Engineer: The target is a dinitrogenase iron-molybdenum cofactor biosynthesis domain-containing protein from Pseudomonadota.

Target sequence: MRVAVATPDYQTVGGHAGQARRWLVFEAEPGRAPTPAGQVELSKDQVFHHWRDEAGPHPLDGVAAVIAASAGEGFLRRMEKRGVATVMTGETDPAAAVAAWCANAVTPPKPRPIGRLLCKVRDLFSEHR

Starting nanobody, numbered sequentially along the chain: QVQLVETGGGLVQAGGSLRLSCAASGNISSFALMGWYRQAPGKQRELVAAINSVGRTSYADSVQGRFTISRDNAKNAVYLQMNSLTPEDTAVYFCNAIGFIVRLDDSDYNYWGQGTQVTVSS

Computed backbone of the complex, before any changes:
């Protein structure tokens, strides 16, 4: 399945999803490391805050989830209508953020601070391999 | 609070079919992603099939063309039709559902059933 990660620089997770122009795409499968599947730079009209559904196909169509540092209520409602999960995280490594979302499919999460959760999920993932 | 309950597992001969069902109970309006995972003894849990709220599906290579996932959004239910079963399909099958809003430090977005055993005899 495909997952898109909002990024300010194509290296880190960051930004408010509705305003993000730059996105990293990963192919994600539980139990395997995420595979980079491209970079997408949205035009100003394609940024979700400015995008209208009737304008036709969107470059991020078909993703199962989007990952960002934050997301507004309007963005969340829009993603729900499109069948897309919105993942908010403090993790700065895009591949680690995708892996953490995938790892919840095989390991029940425990309540923890965001930074500790990402470290804990990574440890569990490594331990089981 | 959400609970997922699987039904339809059992013993079947190779080449046979089973239909797994999973229904969600609790106060939740919908899920972004529902799916089936399986775990054979001594193996890691693996994705079998997933389906999003608009009907887009994904399948593991080992089940493509034999298994069909479907969902009923009004019932918060997901189904797995398993055809042409082989002994390698023997596993505990787990239902999974993921909400539309995921905060990675919060457990209120990722839900699992207890699993149902599927055994395929040769």
């Amino acid at each position: 399945m495909r997952v898109a990660v909002a990024t300010p620089d194509y290296q880190t997770v960051g930004g408010h999803a509705g305003q993000a122009r730059r996105w990293l795409v990963f192919e994600a499968e539980p139990g395997r490391a995420p595979t980079p599947a491209g970079q997408v730079e949205l035009s100003k009209d394609q940024v979700f805050h400015h995008w209208r559904d009737e304008a036709g196909p969107h470059p991020l169509d078909g993703v199962a989830a989007v990952i960002a540092a934050s997301a507004g209520e309007g963005f969340l409602r829009r993603m729900e209508k499109r069948g897309v999960a919105t993942v908010m995280t403090g993790e700065t490594d895009p591949a680690a953020a995708v892996a953490a979302w995938c790892a919840n499919a095989v390991t029940p999460p425990k309540p923890r601070p965001i930074g500790r959760l990402l470290c804990k999920v990574r440890d569990l993932f490594s331990e089981h391999r | 609070q959400v609970q997922l309950v699987e039904t339809g597992g059992g013993l079947v001969q190779a080449g046979g079919s089973l239909r797994l069902s999973c229904a969600a109970s609790g106060n939740i309006s919908s899920f972004a992603l529902m799916g089936w995972y399986r775990q054979a003894p001594g193996k890691q849990r693996e994705l079998v099939a997933a389906i999003n709220s608009v009907g887009r599906t994904s399948y593991a290579d080992s089940v493509q063309g034999r298994f069909t996932i479907s969902r009923d959004n009004a019932k918060n239910a997901v189904y797995l039709q398993m055809n042409s079963l082989t002994p390698e399909d023997t596993a505990v099958y787990f239902c999974n559902a993921i909400g539309f809003i995921v905060r990675l430090d919060d457990s209120d977005y990722n839900y699992w059933g207890q699993g149902t055993q599927v055994t395929v005899s040769s």

Analyst: Structures and outcomes alike come from a model's predictions of the interface, with nothing measured in a lab.

Engineer: The first candidate is Arg103Pro in CDR3. The starting binder has no reliable pose, so the arginine has no known partner. Is the mutant a worse binder?

Analyst: Yes, it is predicted to bind worse. The pose stays uncertain, so contacts cannot say why. The starting sequence remains our template.

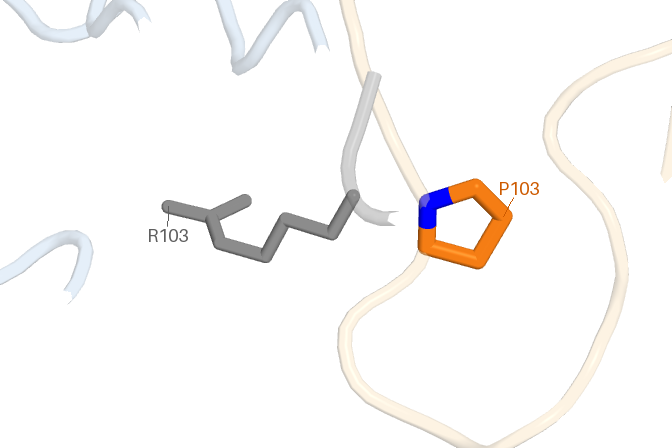
Arg103Pro is shown with the old binder laid onto the new pose, old side chain gray and new orange, and no target residue (otherwise blue) near enough to draw. Here and below, any dashes link polar atoms that lie close in one sampled model; a bond that most other predictions lack is treated as absent in the text.

Engineer: What happens to binding with Arg56Lys in CDR2, where the contacts are also unknown?

Analyst: It probably stays level. The charge is conserved, the binder still finds no clear position, and the template stays.

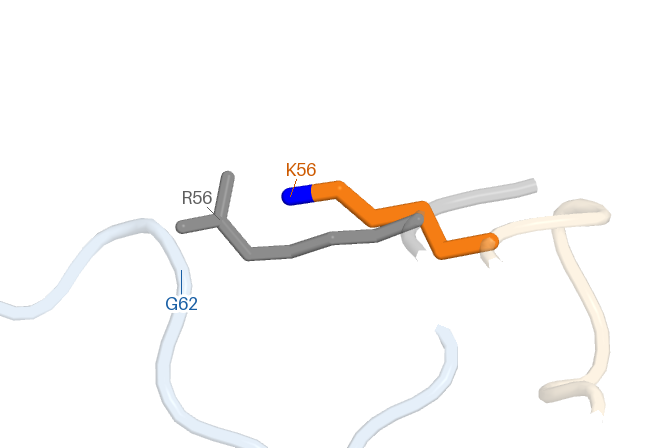
Arg56Lys is shown with target Gly62.

Engineer: Ile98 in CDR3 has no defined partner either. Does Ile98Arg bind more tightly?

Analyst: Yes, in the prediction. A pose emerges, with Arg98 hydrogen bonding to the backbone of target Trp101. Isoleucine's side chain cannot donate that bond, which may help locate the loop. This becomes the template.

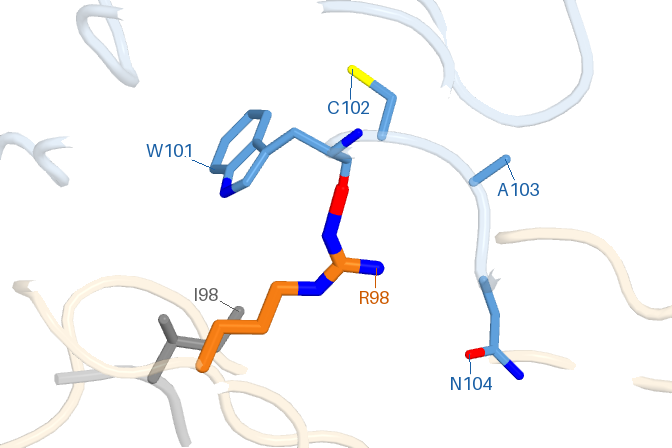
Ile98Arg is shown with target Trp101, Cys102, Ala103 and Asn104.

Engineer: Leu33 in CDR1 grazes target Met1. What is the expected outcome of Leu33Pro?

Analyst: Probably greatly diminished binding, and the pose becomes unreliable again. So light a contact hardly explains that. Proline may distort the binder's backbone by restricting its angles and removing an amide hydrogen.

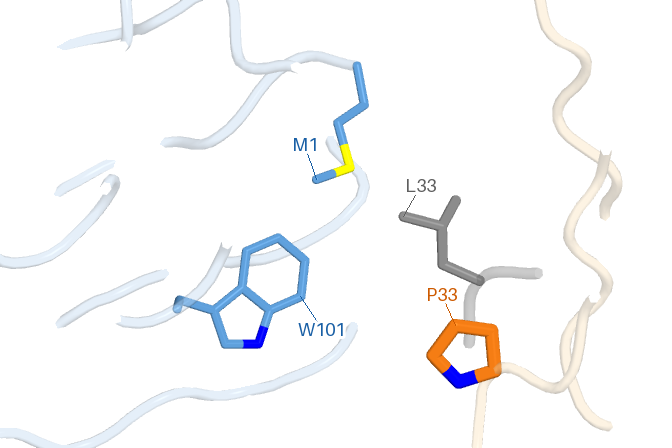
Leu33Pro is shown with target Met1 and Trp101.

Engineer: Its neighbor Ala32 rests against target Ala85. Does Ala32Leu make a worse binder?

Analyst: Yes, far worse by prediction, with no dependable pose. The alanine likely fits a space too tight for leucine. Neither CDR1 mutation is kept.

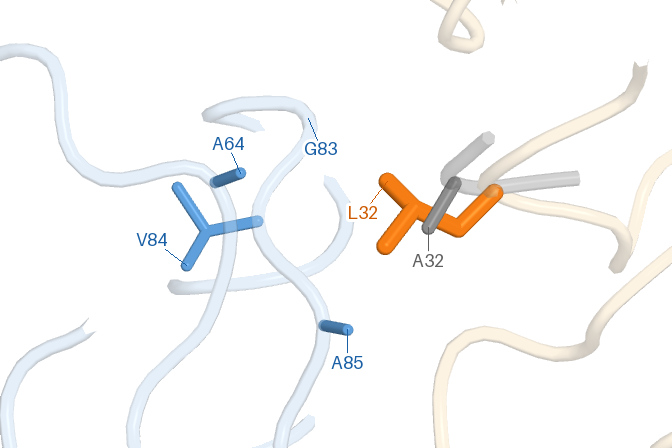
Ala32Leu is shown with target Ala64, Gly83, Val84 and Ala85.

Engineer: Arg56 now lies against target Gly62. What happens with Arg56Gly?

Analyst: Binding probably stays level. Glycine makes no lasting contact, which suggests that the arginine contributes little in this template. We leave it in place.

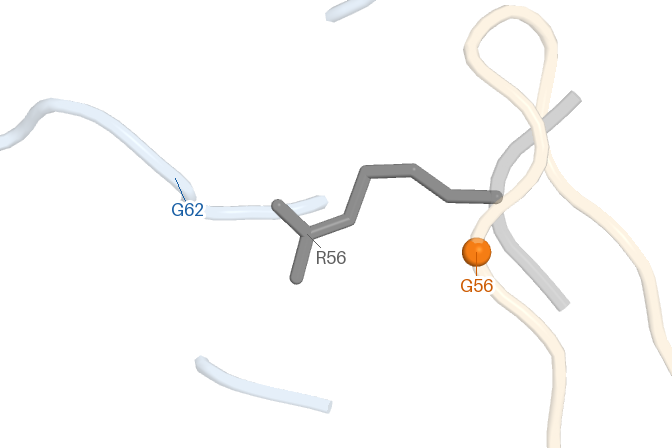
Arg56Gly is shown with target Gly62.

Engineer: Ser53 in CDR2 just brushes target Gly83. Does Ser53Ile bind more tightly?

Analyst: No, predicted binding is essentially unchanged. Isoleucine makes fuller contact with Gly83, but that brings no evident benefit, so serine stays.

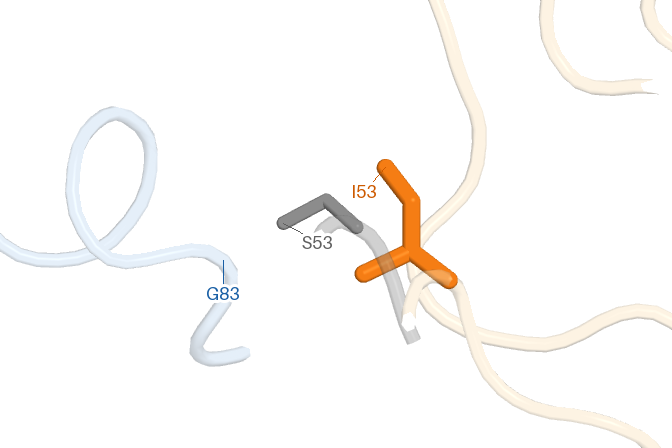
Ser53Ile is shown with target Gly83.

Engineer: Ser107 in CDR3 has no consistent contact with the target. What should we expect from Ser107Tyr?

Analyst: Probably greatly improved binding. Tyr107 lies against target Lys120, whose long hydrocarbon stem suits an aromatic ring. The pose also shifts. Binder Asn52 now meets target Gly83 and hydrogen bonds to its backbone, while binder Val54 settles against target Arg82. The gain may owe as much to this seating of CDR2 as to the ring itself. Tyr107 joins Arg98 in the template.

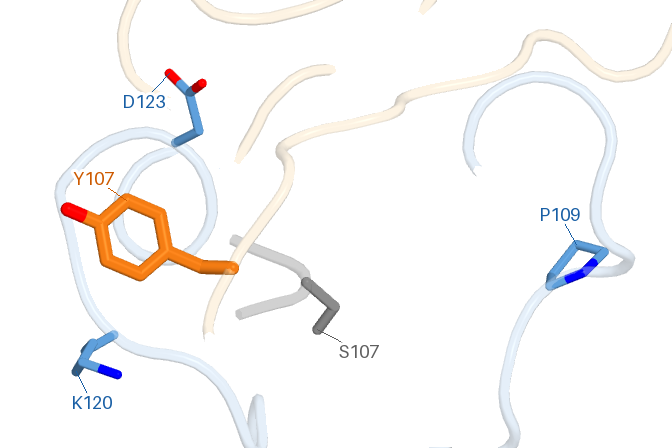
Ser107Tyr is shown with target Pro109, Lys120 and Asp123.

Engineer: Arg56 still sits against target Gly62. Is Arg56Lys a worse binder than this template?

Analyst: Yes, this time it is predicted to bind worse and is set aside. Lysine only skims Gly62, and binder Asn52 loses its packing against target Gly83. With CDR2 reseated, arginine's reach and flat end group may matter in a way they did not earlier.

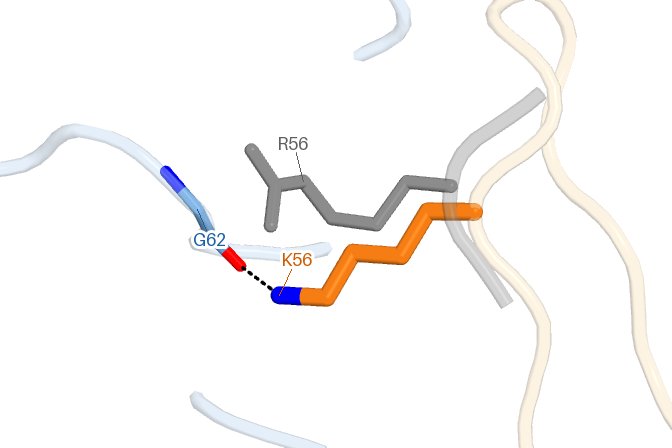
Arg56Lys is shown with target Gly62.

Engineer: Ser53 now lightly touches target Glu80 and Gly83. What happens with Ser53Asn?

Analyst: Binding probably deteriorates sharply. Asn53 only grazes Gly83, and the pose moves. Binder Asn52 loses its hold on Gly83, and binder Tyr37 leaves target Pro30. New contacts, from binder Arg56 to the target's Gly62 backbone and from binder Trp112 to target Ala105, do not compensate. Isoleucine was tolerated in the earlier template, so size alone is a doubtful explanation. Asparagine may upset the reseated loop, and we keep serine.

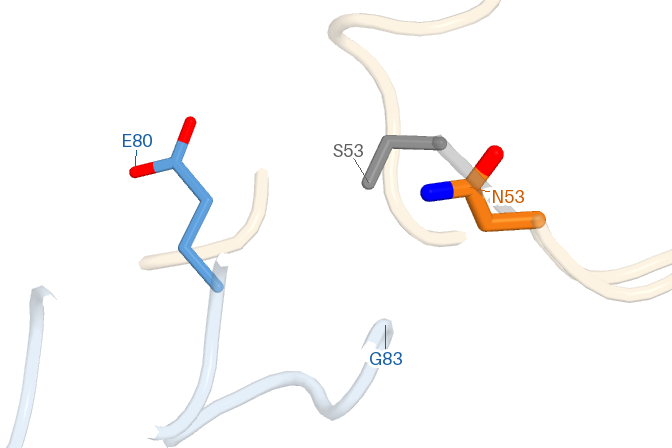
Ser53Asn is shown with target Glu80 and Gly83.

Engineer: Tyr109 in CDR3 makes glancing contact with target Lys120 and Leu124. Does Tyr109Ile bind more tightly?

Analyst: Yes, it is predicted to. Yet Ile109 has no stable target contact, and binder Asn52 loses its packing against target Gly83, though it keeps the hydrogen bond. The contacts don't explain the gain; perhaps isoleucine favors a useful CDR3 shape. The template now carries Arg98, Tyr107 and Ile109.

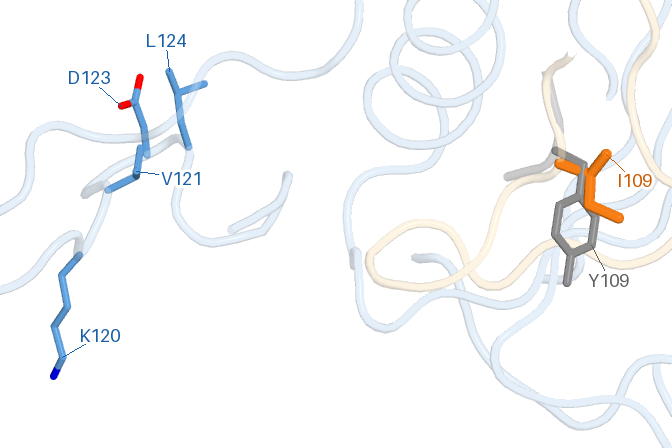
Tyr109Ile is shown with target Lys120, Val121, Asp123 and Leu124.

Engineer: Phe100 in CDR3 presses against target Glu80, Gly83 and Val84, and its backbone hydrogen bonds to that of target Thr86. What is expected of Phe100Leu?

Analyst: Probably much weaker binding. Leucine keeps Glu80 and the backbone bond but loses Gly83 and Val84. The pose shifts, bringing binder Tyr37 against target Ala105. This patch seems to need the ring's broad surface, beyond simple hydrophobicity, so phenylalanine stays.

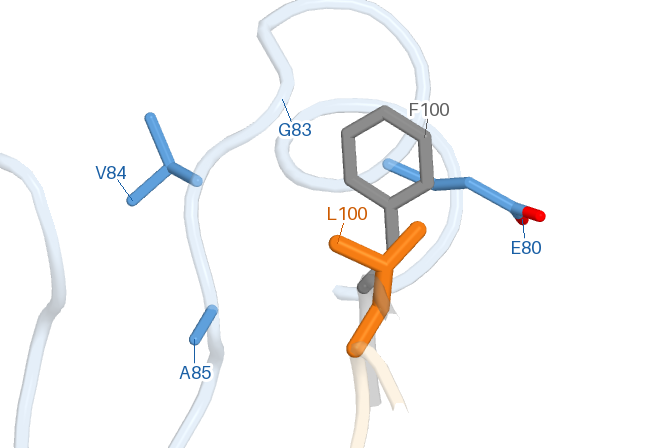
Phe100Leu is shown with target Glu80, Gly83, Val84 and Ala85.

Engineer: Asn52 hydrogen bonds to the backbone of target Gly83. Does Asn52Gly make a worse binder?

Analyst: Yes, the prediction is far worse, and it is dropped. Glycine holds no contact, binder Val54 leaves target Arg82 and Gly83, and binder Tyr37 trades target Pro30 for Ala105. Binder Ser58 gains a hydrogen bond to target Glu29, and binder Asp61 a salt bridge to target Arg32, but these fall short. The asparagine likely anchors CDR2.

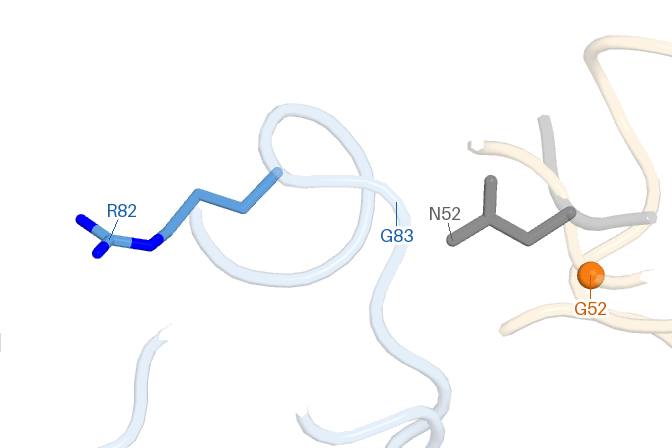
Asn52Gly is shown with target Arg82 and Gly83.

Engineer: Asp108 in CDR3 sits lightly against target Trp101 and Asn104. What happens with Asp108Ser?

Analyst: Binding probably deteriorates, so aspartate stays. Serine brushes only Asn104, although binder Arg98 gains a hydrogen bond to that residue and binder Leu104 moves against it. The contacts give no clear cause; the negative charge may help organize the loop.

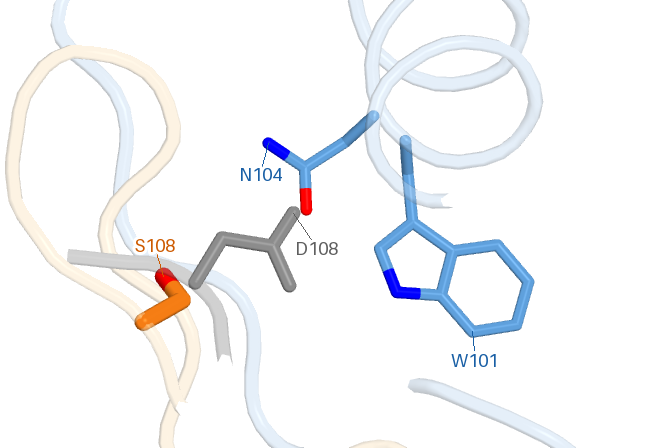
Asp108Ser is shown with target Trp101 and Asn104.

Engineer: Val54 in CDR2 nestles against target Arg82 and Gly83. Does Val54Trp bind more tightly?

Analyst: No, predicted binding is much weaker. Tryptophan keeps both partners, adds target Lys81 and hydrogen bonds to its backbone. But the pose shifts, and binder Asn52 loses its bond to Gly83. The bulky ring probably displaces that anchor, so we keep valine.

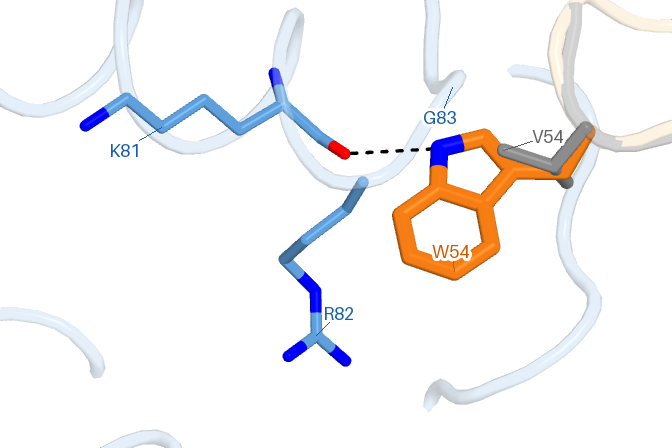
Val54Trp is shown with target Lys81, Arg82 and Gly83, the old binder laid onto the new pose.

Engineer: Back at Asn52, with its bond to the target's Gly83 backbone, what is the expected outcome of Asn52Tyr?

Analyst: Probably severely diminished binding. Tyrosine lands on target Met1 and Pro30 in an altered pose. Binder Ala32, Tyr37 and Val54 lose their respective contacts with target Ala85, Pro30 and Arg82. Both shrinking and enlarging this residue cost the Gly83 bond, which suggests that asparagine's length and amide are what fit. It stays.

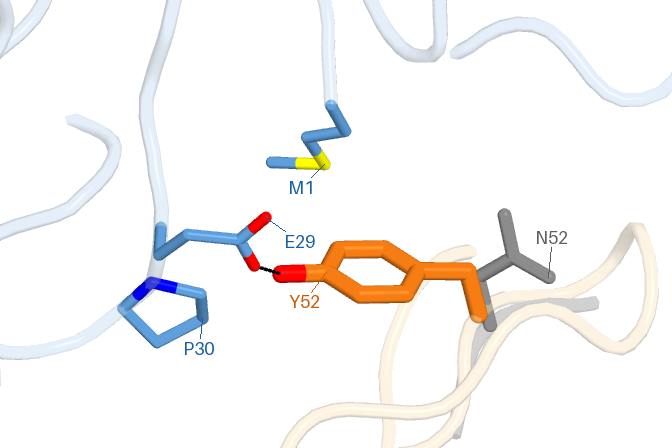
Asn52Tyr is shown with target Met1, Glu29 and Pro30, the old binder laid onto the new pose.

Engineer: Arg56 remains against target Gly62. Is the Arg56Glu candidate a worse binder?

Analyst: Yes, it is expected to bind worse, and is not adopted. Glutamate hardly reaches Gly62. Since lysine also lost ground after Tyr107 came in, arginine's shape is a likelier explanation than charge alone.

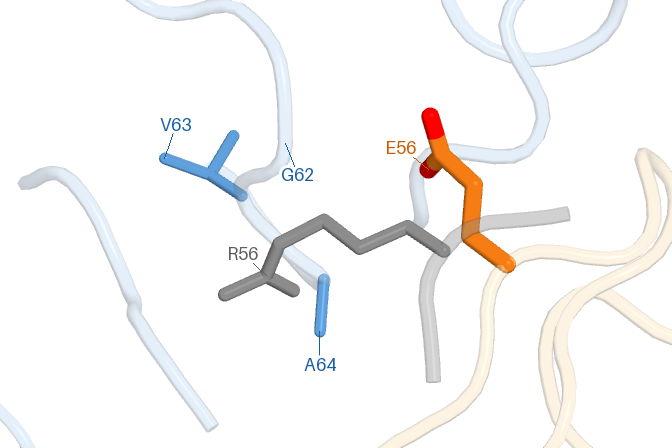
Arg56Glu is shown with target Gly62, Val63 and Ala64.

Engineer: Gly99 in CDR3 is in faint contact with target Ala85. What happens with Gly99Leu?

Analyst: Binding probably deteriorates greatly. Leucine gets no better purchase on Ala85, and the pose moves. Binder Arg98 comes off target Ala105, and binder Phe100 off target Val84. Glycine probably supplies the room or backbone freedom that lets both neighbors settle, so it stays.

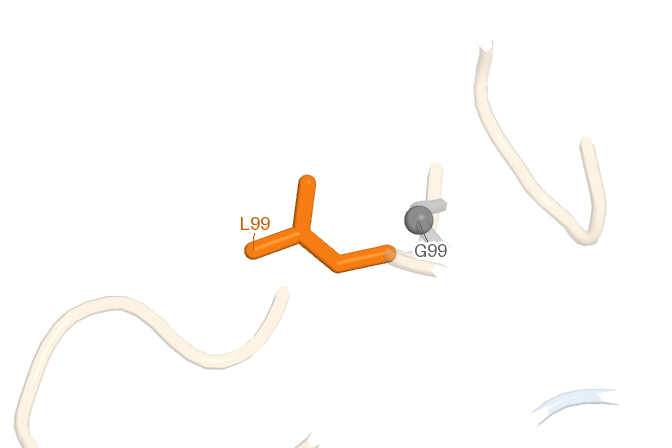
Gly99Leu is shown with no target residue near enough to draw.

Engineer: Which design is best overall?

Analyst: The template carrying Ile98Arg, Ser107Tyr and Tyr109Ile. It has a confidently modelled interface and is predicted to bind far better than the start.

Final sequence: QVQLVETGGGLVQAGGSLRLSCAASGNISSFALMGWYRQAPGKQRELVAAINSVGRTSYADSVQGRFTISRDNAKNAVYLQMNSLTPEDTAVYFCNARGFIVRLDDYDINYWGQGTQVTVSS

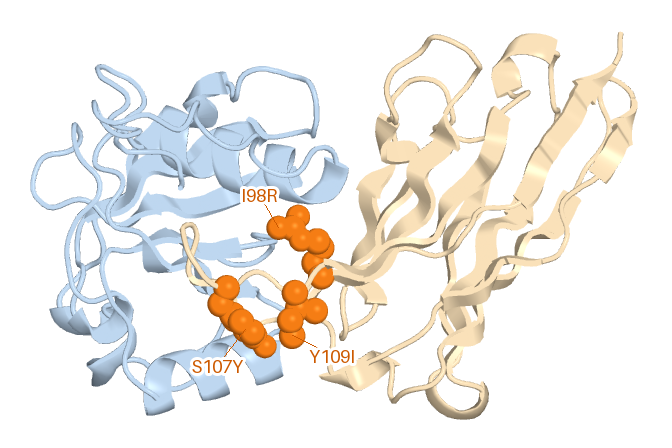
The whole final complex is shown with the target pale blue, the binder pale orange and the side chains that differ from the start as orange spheres.

Engineer: What does this target want from a binder?

Analyst: The predictions favor a CDR3 that pairs with a target strand, through backbone hydrogen bonds from binder Phe100, Val102 and Leu104 to target Thr86 and Met88. Position 100 suits an aromatic ring. Hydrophobic Val102 and Leu104 cover target Val87 and Trp101, though neither was varied. Binder Arg98 bonds to the Trp101 backbone, while binder Asn110 and Trp112 bond to that of target Ala105.

In CDR2, the predictions favor Asn52 bonding to target Gly83, supported by Ser53, a compact Val54 and Arg56. Framework Tyr37 and Leu47 rest on target Pro30. Binder Tyr107, Asp108 and Ile109 are also preferred, though none has a firm target contact in the final model, so their help may be indirect.

They disfavor bulk at binder positions 32, 54 and 99, proline at 33 or 103, asparagine at 53, and replacing Asn52 or Phe100. Added contacts do not pay here when the existing anchors are lost.